# Nanobody design against a MoaD/ThiS family protein

The target was a bacterial member of the MoaD/ThiS family of small sulfur carriers. Its site comprised a largely hydrophobic strand surface, charged edges and the C-terminal tail.

Target sequence: MAELKFFGYLADLVGTRKKEVNLEKPIPLREMLPSPFPETNIIILINEKVGGLDSLIQDEDSVVLMPILSGG

Starting nanobody: QLQLQESGPGLVKPSETLSLTCTVSGGSIGERYAIWGWIRQPPGKGLEWIGDILFGGYTIYNPSLENRVTISVDTSKNQFSLKLSSVTAADTAVYYCARLRIDLEDDGEDSVRGQGTLVTVSS

The predicted pose of the binder on its target:
Amino acid sequence: MAELKFFGYLADLVGTRKKEVNLEKPIPLREMLPSPFPETNIIILINEKVGGLDSLIQDEDSVVLMPILSGG
Amino acid sequence: QLQLQESGPGLVKPSETLSLTCTVSGGSIGERYAIWGWIRQPPGKGLEWIGDILFGGYTIYNPSLENRVTISVDTSKNQFSLKLSSVTAADTAVYYCARLRIDLEDDGEDSVRGQGTLVTVSS
């Protein structure tokens, strides 16, 4: 299963801190998220490497979505 | 306890480069899932995000500043730095370094900010 974890305001936006999805084929991350989803001022990590909303997510991928470090 | 301390010149001349260093103690700058960043507060205004550097070395900058900003890490000194080129009076602000760390096991977040340092840009 692919695992998505949401931090900061992104958890509230999605309505959960964690989402698990079985993937038979790779799909773009954007297709796993509500629409509209923030396109700026966020950080996306896929298996600890920086990715984006158009990155292909494979089964067993670990995805972390968090906001940038804002001034609070 | 993790502590962050900003250091650098408090006065910079217009058109020159503002250069600050954040010294990290009580933790490692290479810590996984840590984000290291710079923010500033001009006198009488709100906080403005400058940019972040991630534990893997990836940088992301405020689009309004990105052509003048460089953030880098010196792991041997456990420090990260800010360079802001071509400064004007509008760059006068209190500058803070900060860390956000996430914990994947308990979904926790941990935020730490330095005390800040005033940098004045004056002709």

Numbering is sequential along each chain, not by an antibody scheme. Initially, the binder's CDR3 lay against target K5, F7 and V64, while CDR1 met target I43, L45, E48 and M66. All three CDRs and the framework gathered around L69 in the target's tail. Every structure and binding effect here came from computation, not experiment.

## 1. R32G and Y58H

Binder R32 formed a salt bridge with target E48, and binder Y58 rested on target V50. The model estimated that replacing both diminished binding. No reliable pose emerged, though lost charge pairing or reduced packing could have been responsible.

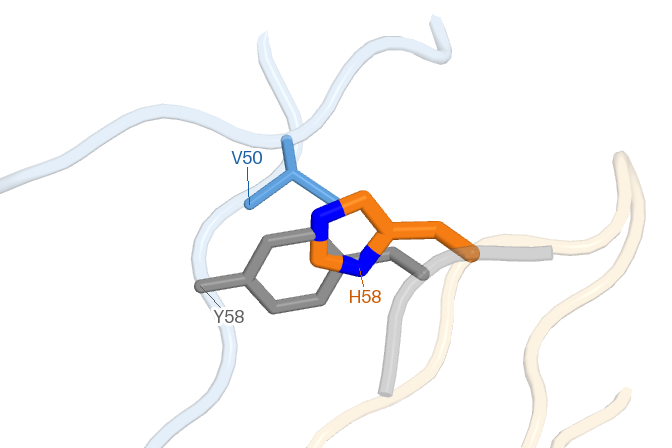
Y58H beside target V50, with the old side chain gray, the new one orange and target residues blue. Each close-up shows one of several predicted models, with close polar atoms joined by dashes; the description keeps to bonds found in a majority of the models.

## 2. R99K

Binder R99, in CDR3, only grazed target L69. With lysine there, the predicted complex was far weaker and its geometry uncertain. So small a contact did not explain the loss; arginine may have supported the loop's shape.

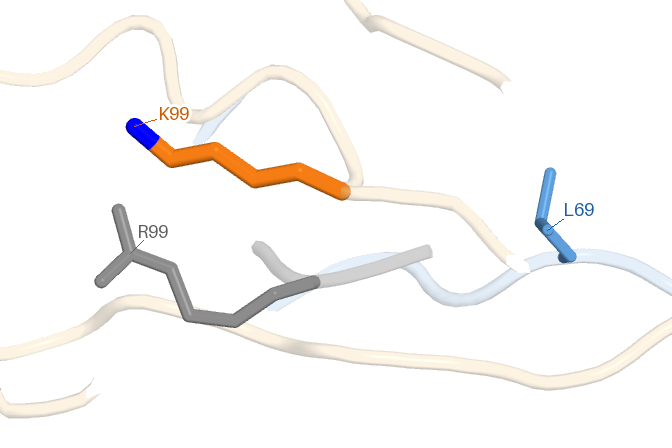
R99K beside target L69.

## 3. I35L and L100I

Binder I35 lay against target I43, M66 and L69, and binder L100 also met L69. Predicted engagement fell, with no dependable pose. Both substitutions preserved size and hydrophobicity, suggesting that branching mattered at one position or both.

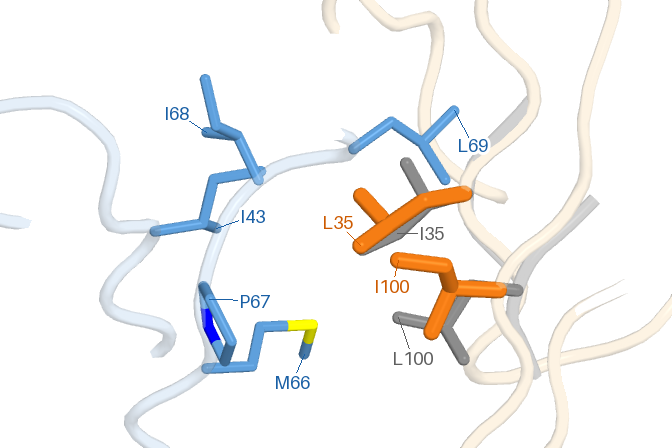
I35L and L100I with target I43, M66 and L69.

## 4. R99Q and L104T

Binder R99 skimmed target L69, while binder L104 covered target F7 and V64 and made a backbone hydrogen bond to K5. Estimated binding dropped sharply, leaving the pose unresolved. Threonine may have covered the hydrophobic patch poorly, but replacing R99 had already been costly alone.

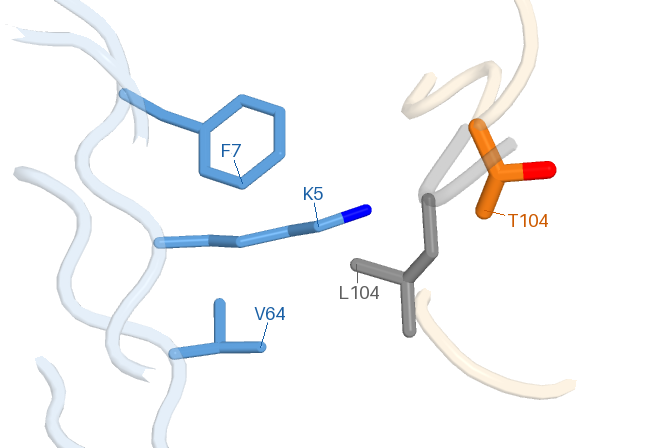
L104T, overlaid on the earlier pose, with target K5, F7 and V64.

## 5. F55Y

Binder F55, in CDR2, brushed target L45 and E48. With tyrosine, modelled binding was about the same, and the substitution was not kept. Y55 made the same faint contacts, so its hydroxyl apparently added little.

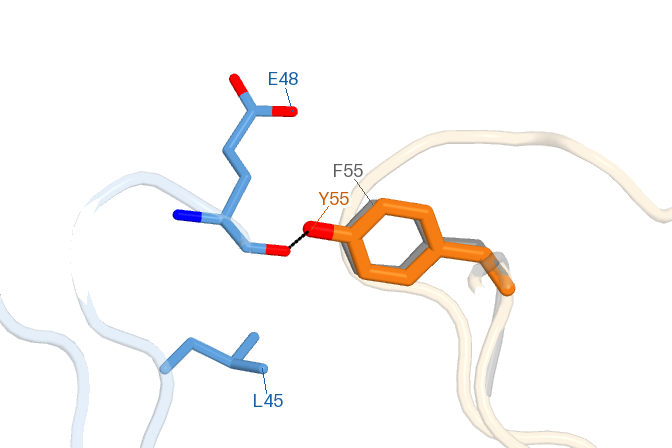
F55Y near target L45 and E48.

## 6. D52V and G108Y

Binder D52 pressed against target L69 and hydrogen-bonded to its backbone; binder G108 scarcely reached target F7. Predicted engagement declined, without a clear pose. Valine's side chain cannot hydrogen-bond, and tyrosine may have crowded CDR3.

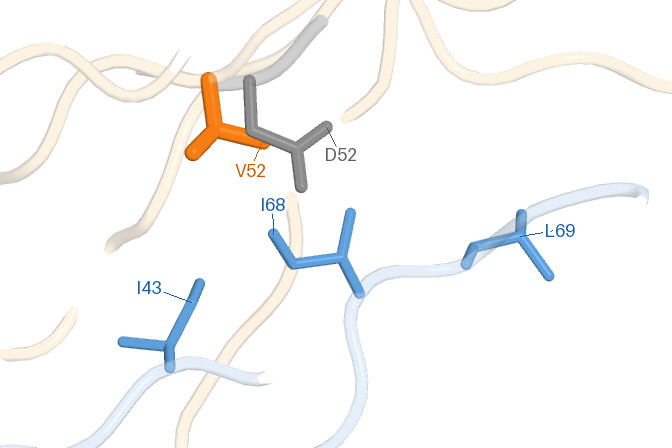
D52V with target I43, I68 and L69.

## 7. I35V and D103M

Binder I35 spanned target I43, M66 and L69, whereas binder D103 only grazed target F7. The model estimated much poorer binding and could not place the candidate reliably. Valine might have left a gap, or losing aspartate might have disturbed CDR3.

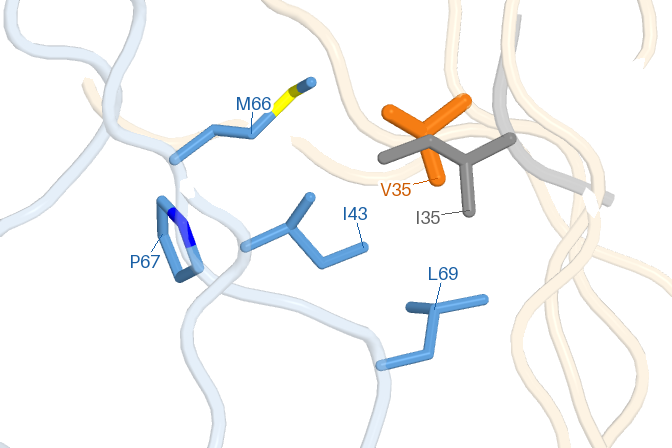
I35V among target I43, M66, P67 and L69.

## 8. Y33A and A98M

Binder Y33 leaned on target L45 and E48, and binder A98 on target L69. The predicted complex became far weaker, with no trustworthy pose. Removing the ring plausibly cost packing, while methionine may have crowded the tail.

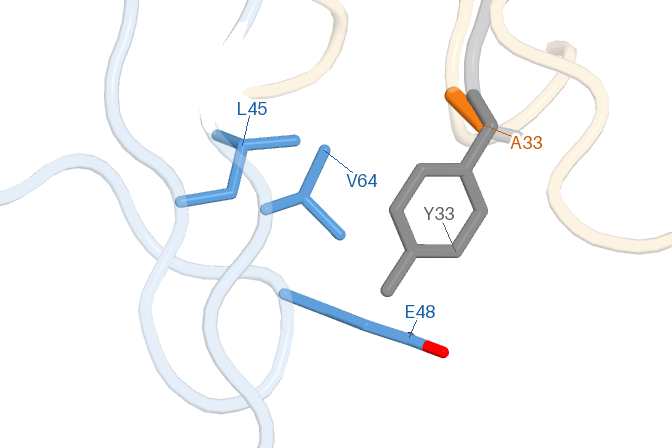
Y33A with target L45, E48 and V64.

## 9. R32N and D52Y

Binder R32 paired with target E48, and binder D52 hydrogen-bonded to target L69. Computed engagement fell below that of the working design, still the starting sequence. The pose was uncertain, but losing either polar interaction could have contributed.

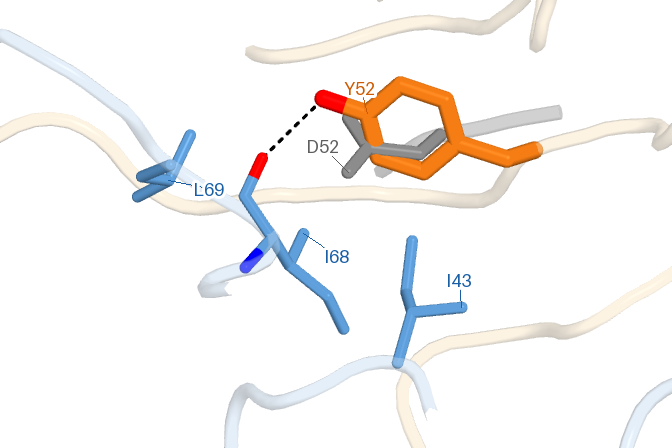
D52Y beside target I43, I68 and L69.

## 10. I35L and I102V

Binder I35 contacted target I43, M66 and L69, and binder I102 contacted target F7 and M66. The model estimated that the pair boosted binding, and both entered the working design.

L35 additionally reached target I68, while V102 retained both partners. Elsewhere, binder Y33 gained contact with target V64, and binder I60 with target I68, suggesting a closer overall fit. The contrast with candidate 3 implied that the substitution accompanying I35L mattered, although none was tested alone.

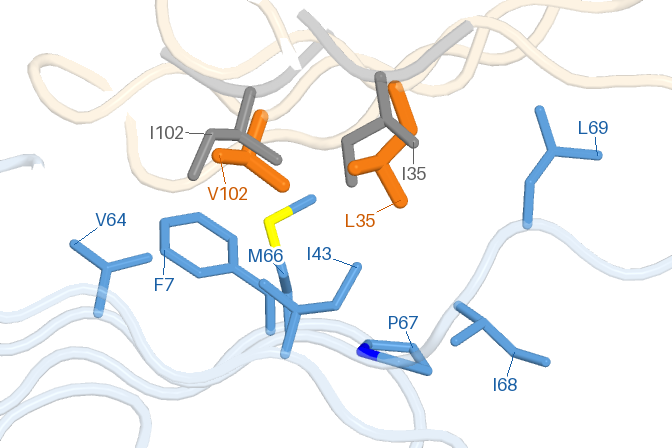
I35L and I102V with target F7, I43, M66, I68 and L69.

## 11. D107F

Binder D107, in CDR3, made a salt bridge with target K5 and a backbone hydrogen bond to target R17. With phenylalanine, the predicted complex was tighter, and the substitution was kept.

The ring nestled against target K5, F7, R17 and K18. Lysine and arginine have long nonpolar stems, so packing against these and the aromatic F7 probably outweighed the lost polar bonds.

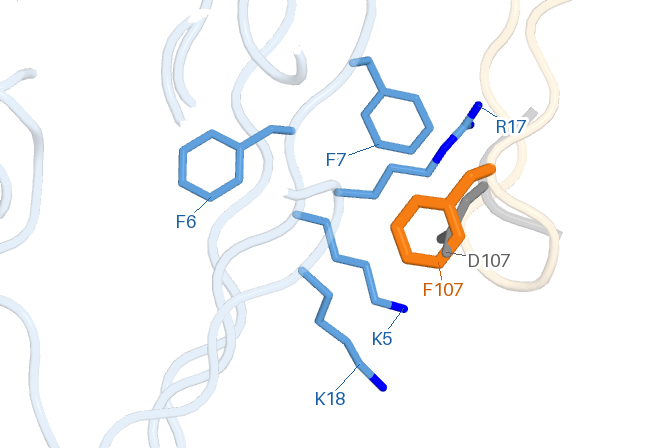
D107F among target K5, F7, R17 and K18.

## 12. R32K, Y33L, D103E and F107Y

Binder R32 paired with target E48, and binder Y33 covered target L45, E48 and V64. Binder D103 skimmed target F7, part of the patch beneath binder F107. Predicted engagement fell steeply, leaving no reliable pose. Although mostly conservative, these substitutions may have disturbed the fit; their effects could not be separated.

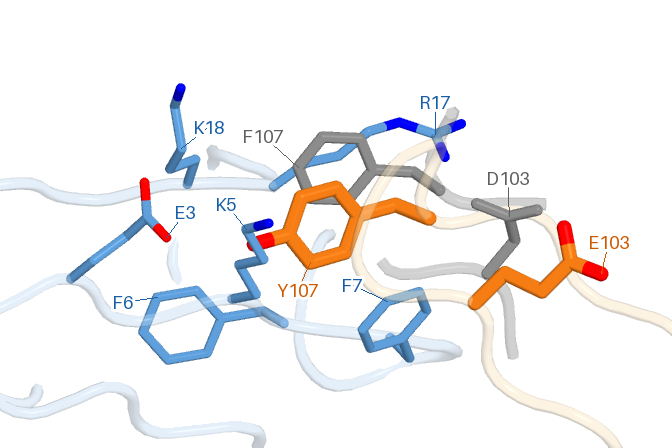
F107Y and D103E, overlaid on the earlier pose, near target K5, F7, R17 and K18.

## 13. Y33G, V102I, F107D and G108S

Binder Y33 rested on target L45, E48 and V64. Binder V102 and F107 both contacted target F7, which binder G108 merely brushed. Estimated binding was greatly diminished, and placement was uncertain. Losing two aromatic rings was a plausible, unproven cause.

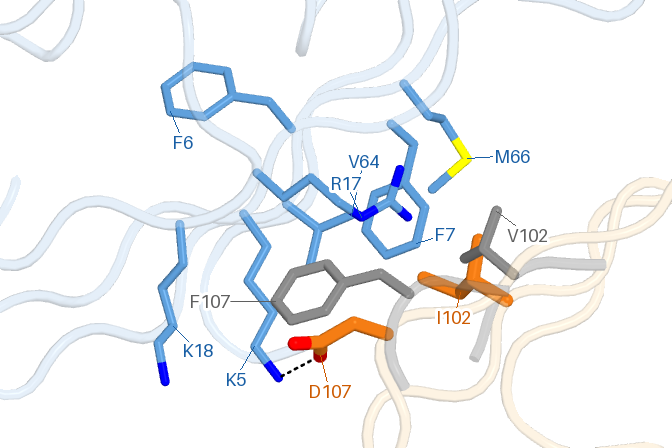
F107D and V102I with target K5, F7, R17, K18 and M66.

## 14. G30R, G56T, L100M and G108T

Binder G30 and G56 had no stable target contacts; binder L100 met target L69, and binder G108 grazed target F7. The modelled complex was tighter, and all four substitutions were carried forward.

M100 still met L69, T108 remained marginal, and R30 and T56 found no steady partner. Binder L104 gained packing against target K5, while binder L54 and F55 lost packing against target I43 and L45, respectively. Flexible methionine or stiffer loops with fewer glycines might have helped, but the contacts gave no clear explanation.

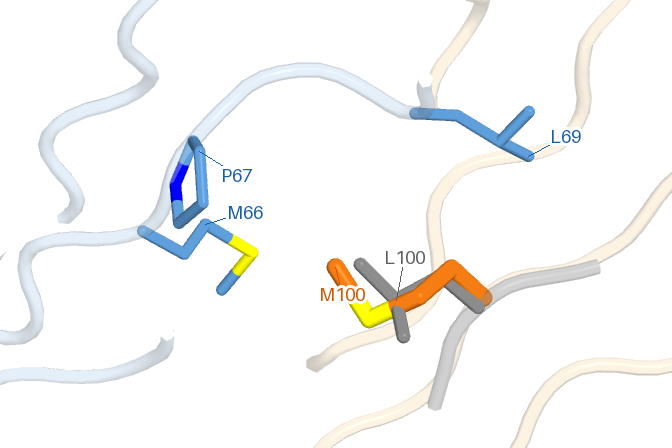
L100M beside target M66, P67 and L69.

## 15. G37A, D52E, D103E and F107W

Binder G37 lightly touched target L69, to which binder D52 hydrogen-bonded. Binder D103 skimmed target F7, and binder F107 covered target K5, F7, R17 and K18. Predicted engagement was far below the working design's, with no settled pose. Every substitution added bulk, so crowding was possible.

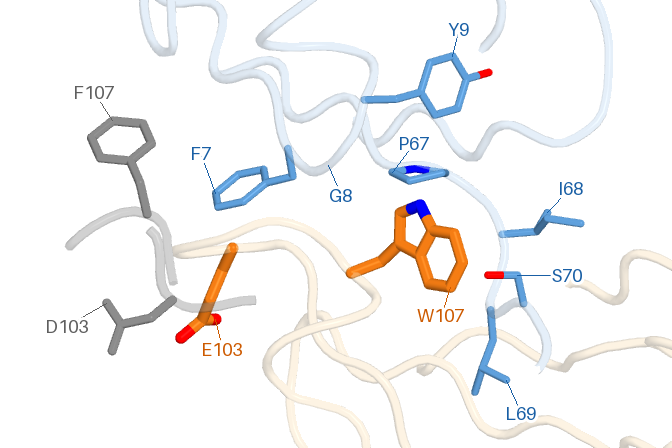
F107W and D103E, overlaid on the earlier pose, with target F7, G8, Y9 and P67 through S70.

## 16. T108S and S111Y

In the binder's CDR3, T108 brushed target F7 and S111 had no lasting target contact. The model estimated stronger binding, and both substitutions were kept. S108 remained peripheral, whereas Y111 reached target L69. Further enclosing that leucine was the likeliest reason, though tyrosine was not tested alone.

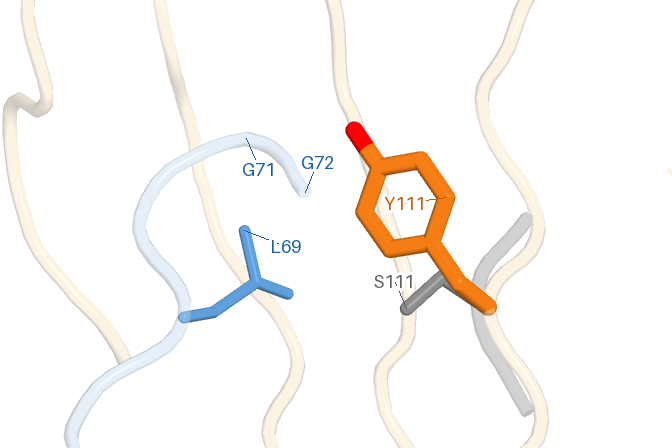
S111Y near target L69, G71 and G72.

## The final design and the target's preferences

Candidate 16 was the best overall, with far better predicted binding than the start and a confidently modelled interface. It carried G30R, I35L, G56T, L100M, I102V, D107F, G108S and S111Y.

Final sequence: QLQLQESGPGLVKPSETLSLTCTVSGGSIRERYALWGWIRQPPGKGLEWIGDILFTGYTIYNPSLENRVTISVDTSKNQFSLKLSSVTAADTAVYYCARMRVDLEDFSEDYVRGQGTLVTVSS

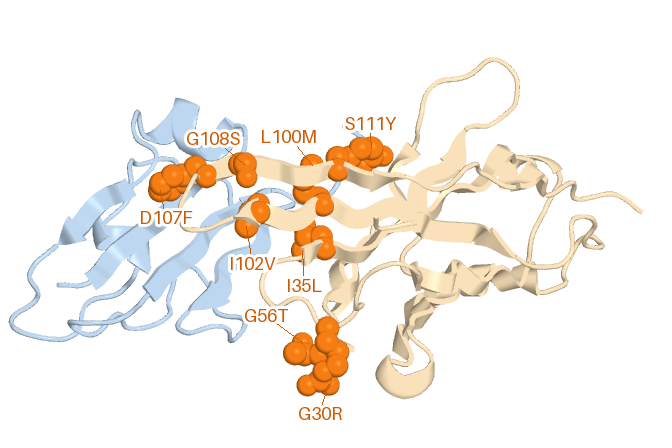
The whole final complex, with the target pale blue, the binder pale orange and side chains differing from the start as orange spheres.

The predictions favored enclosing target L69 with the binder's aliphatic L35, small A98, flexible M100 and aromatic Y111, while binder W49 and D52 hydrogen-bonded to its backbone. Around target F7, they favored hydrophobic binder V102, L104 and especially F107, with binder E109 bonding to the backbone of target G8. At the edge around target E48, they favored keeping the binder's positive R32 and aromatic Y33.

The clearest thing to avoid was replacing binder R99, even with lysine. Candidates that altered binder R32, Y33, D52 or D103 also consistently lost predicted binding, although always in combination with other substitutions.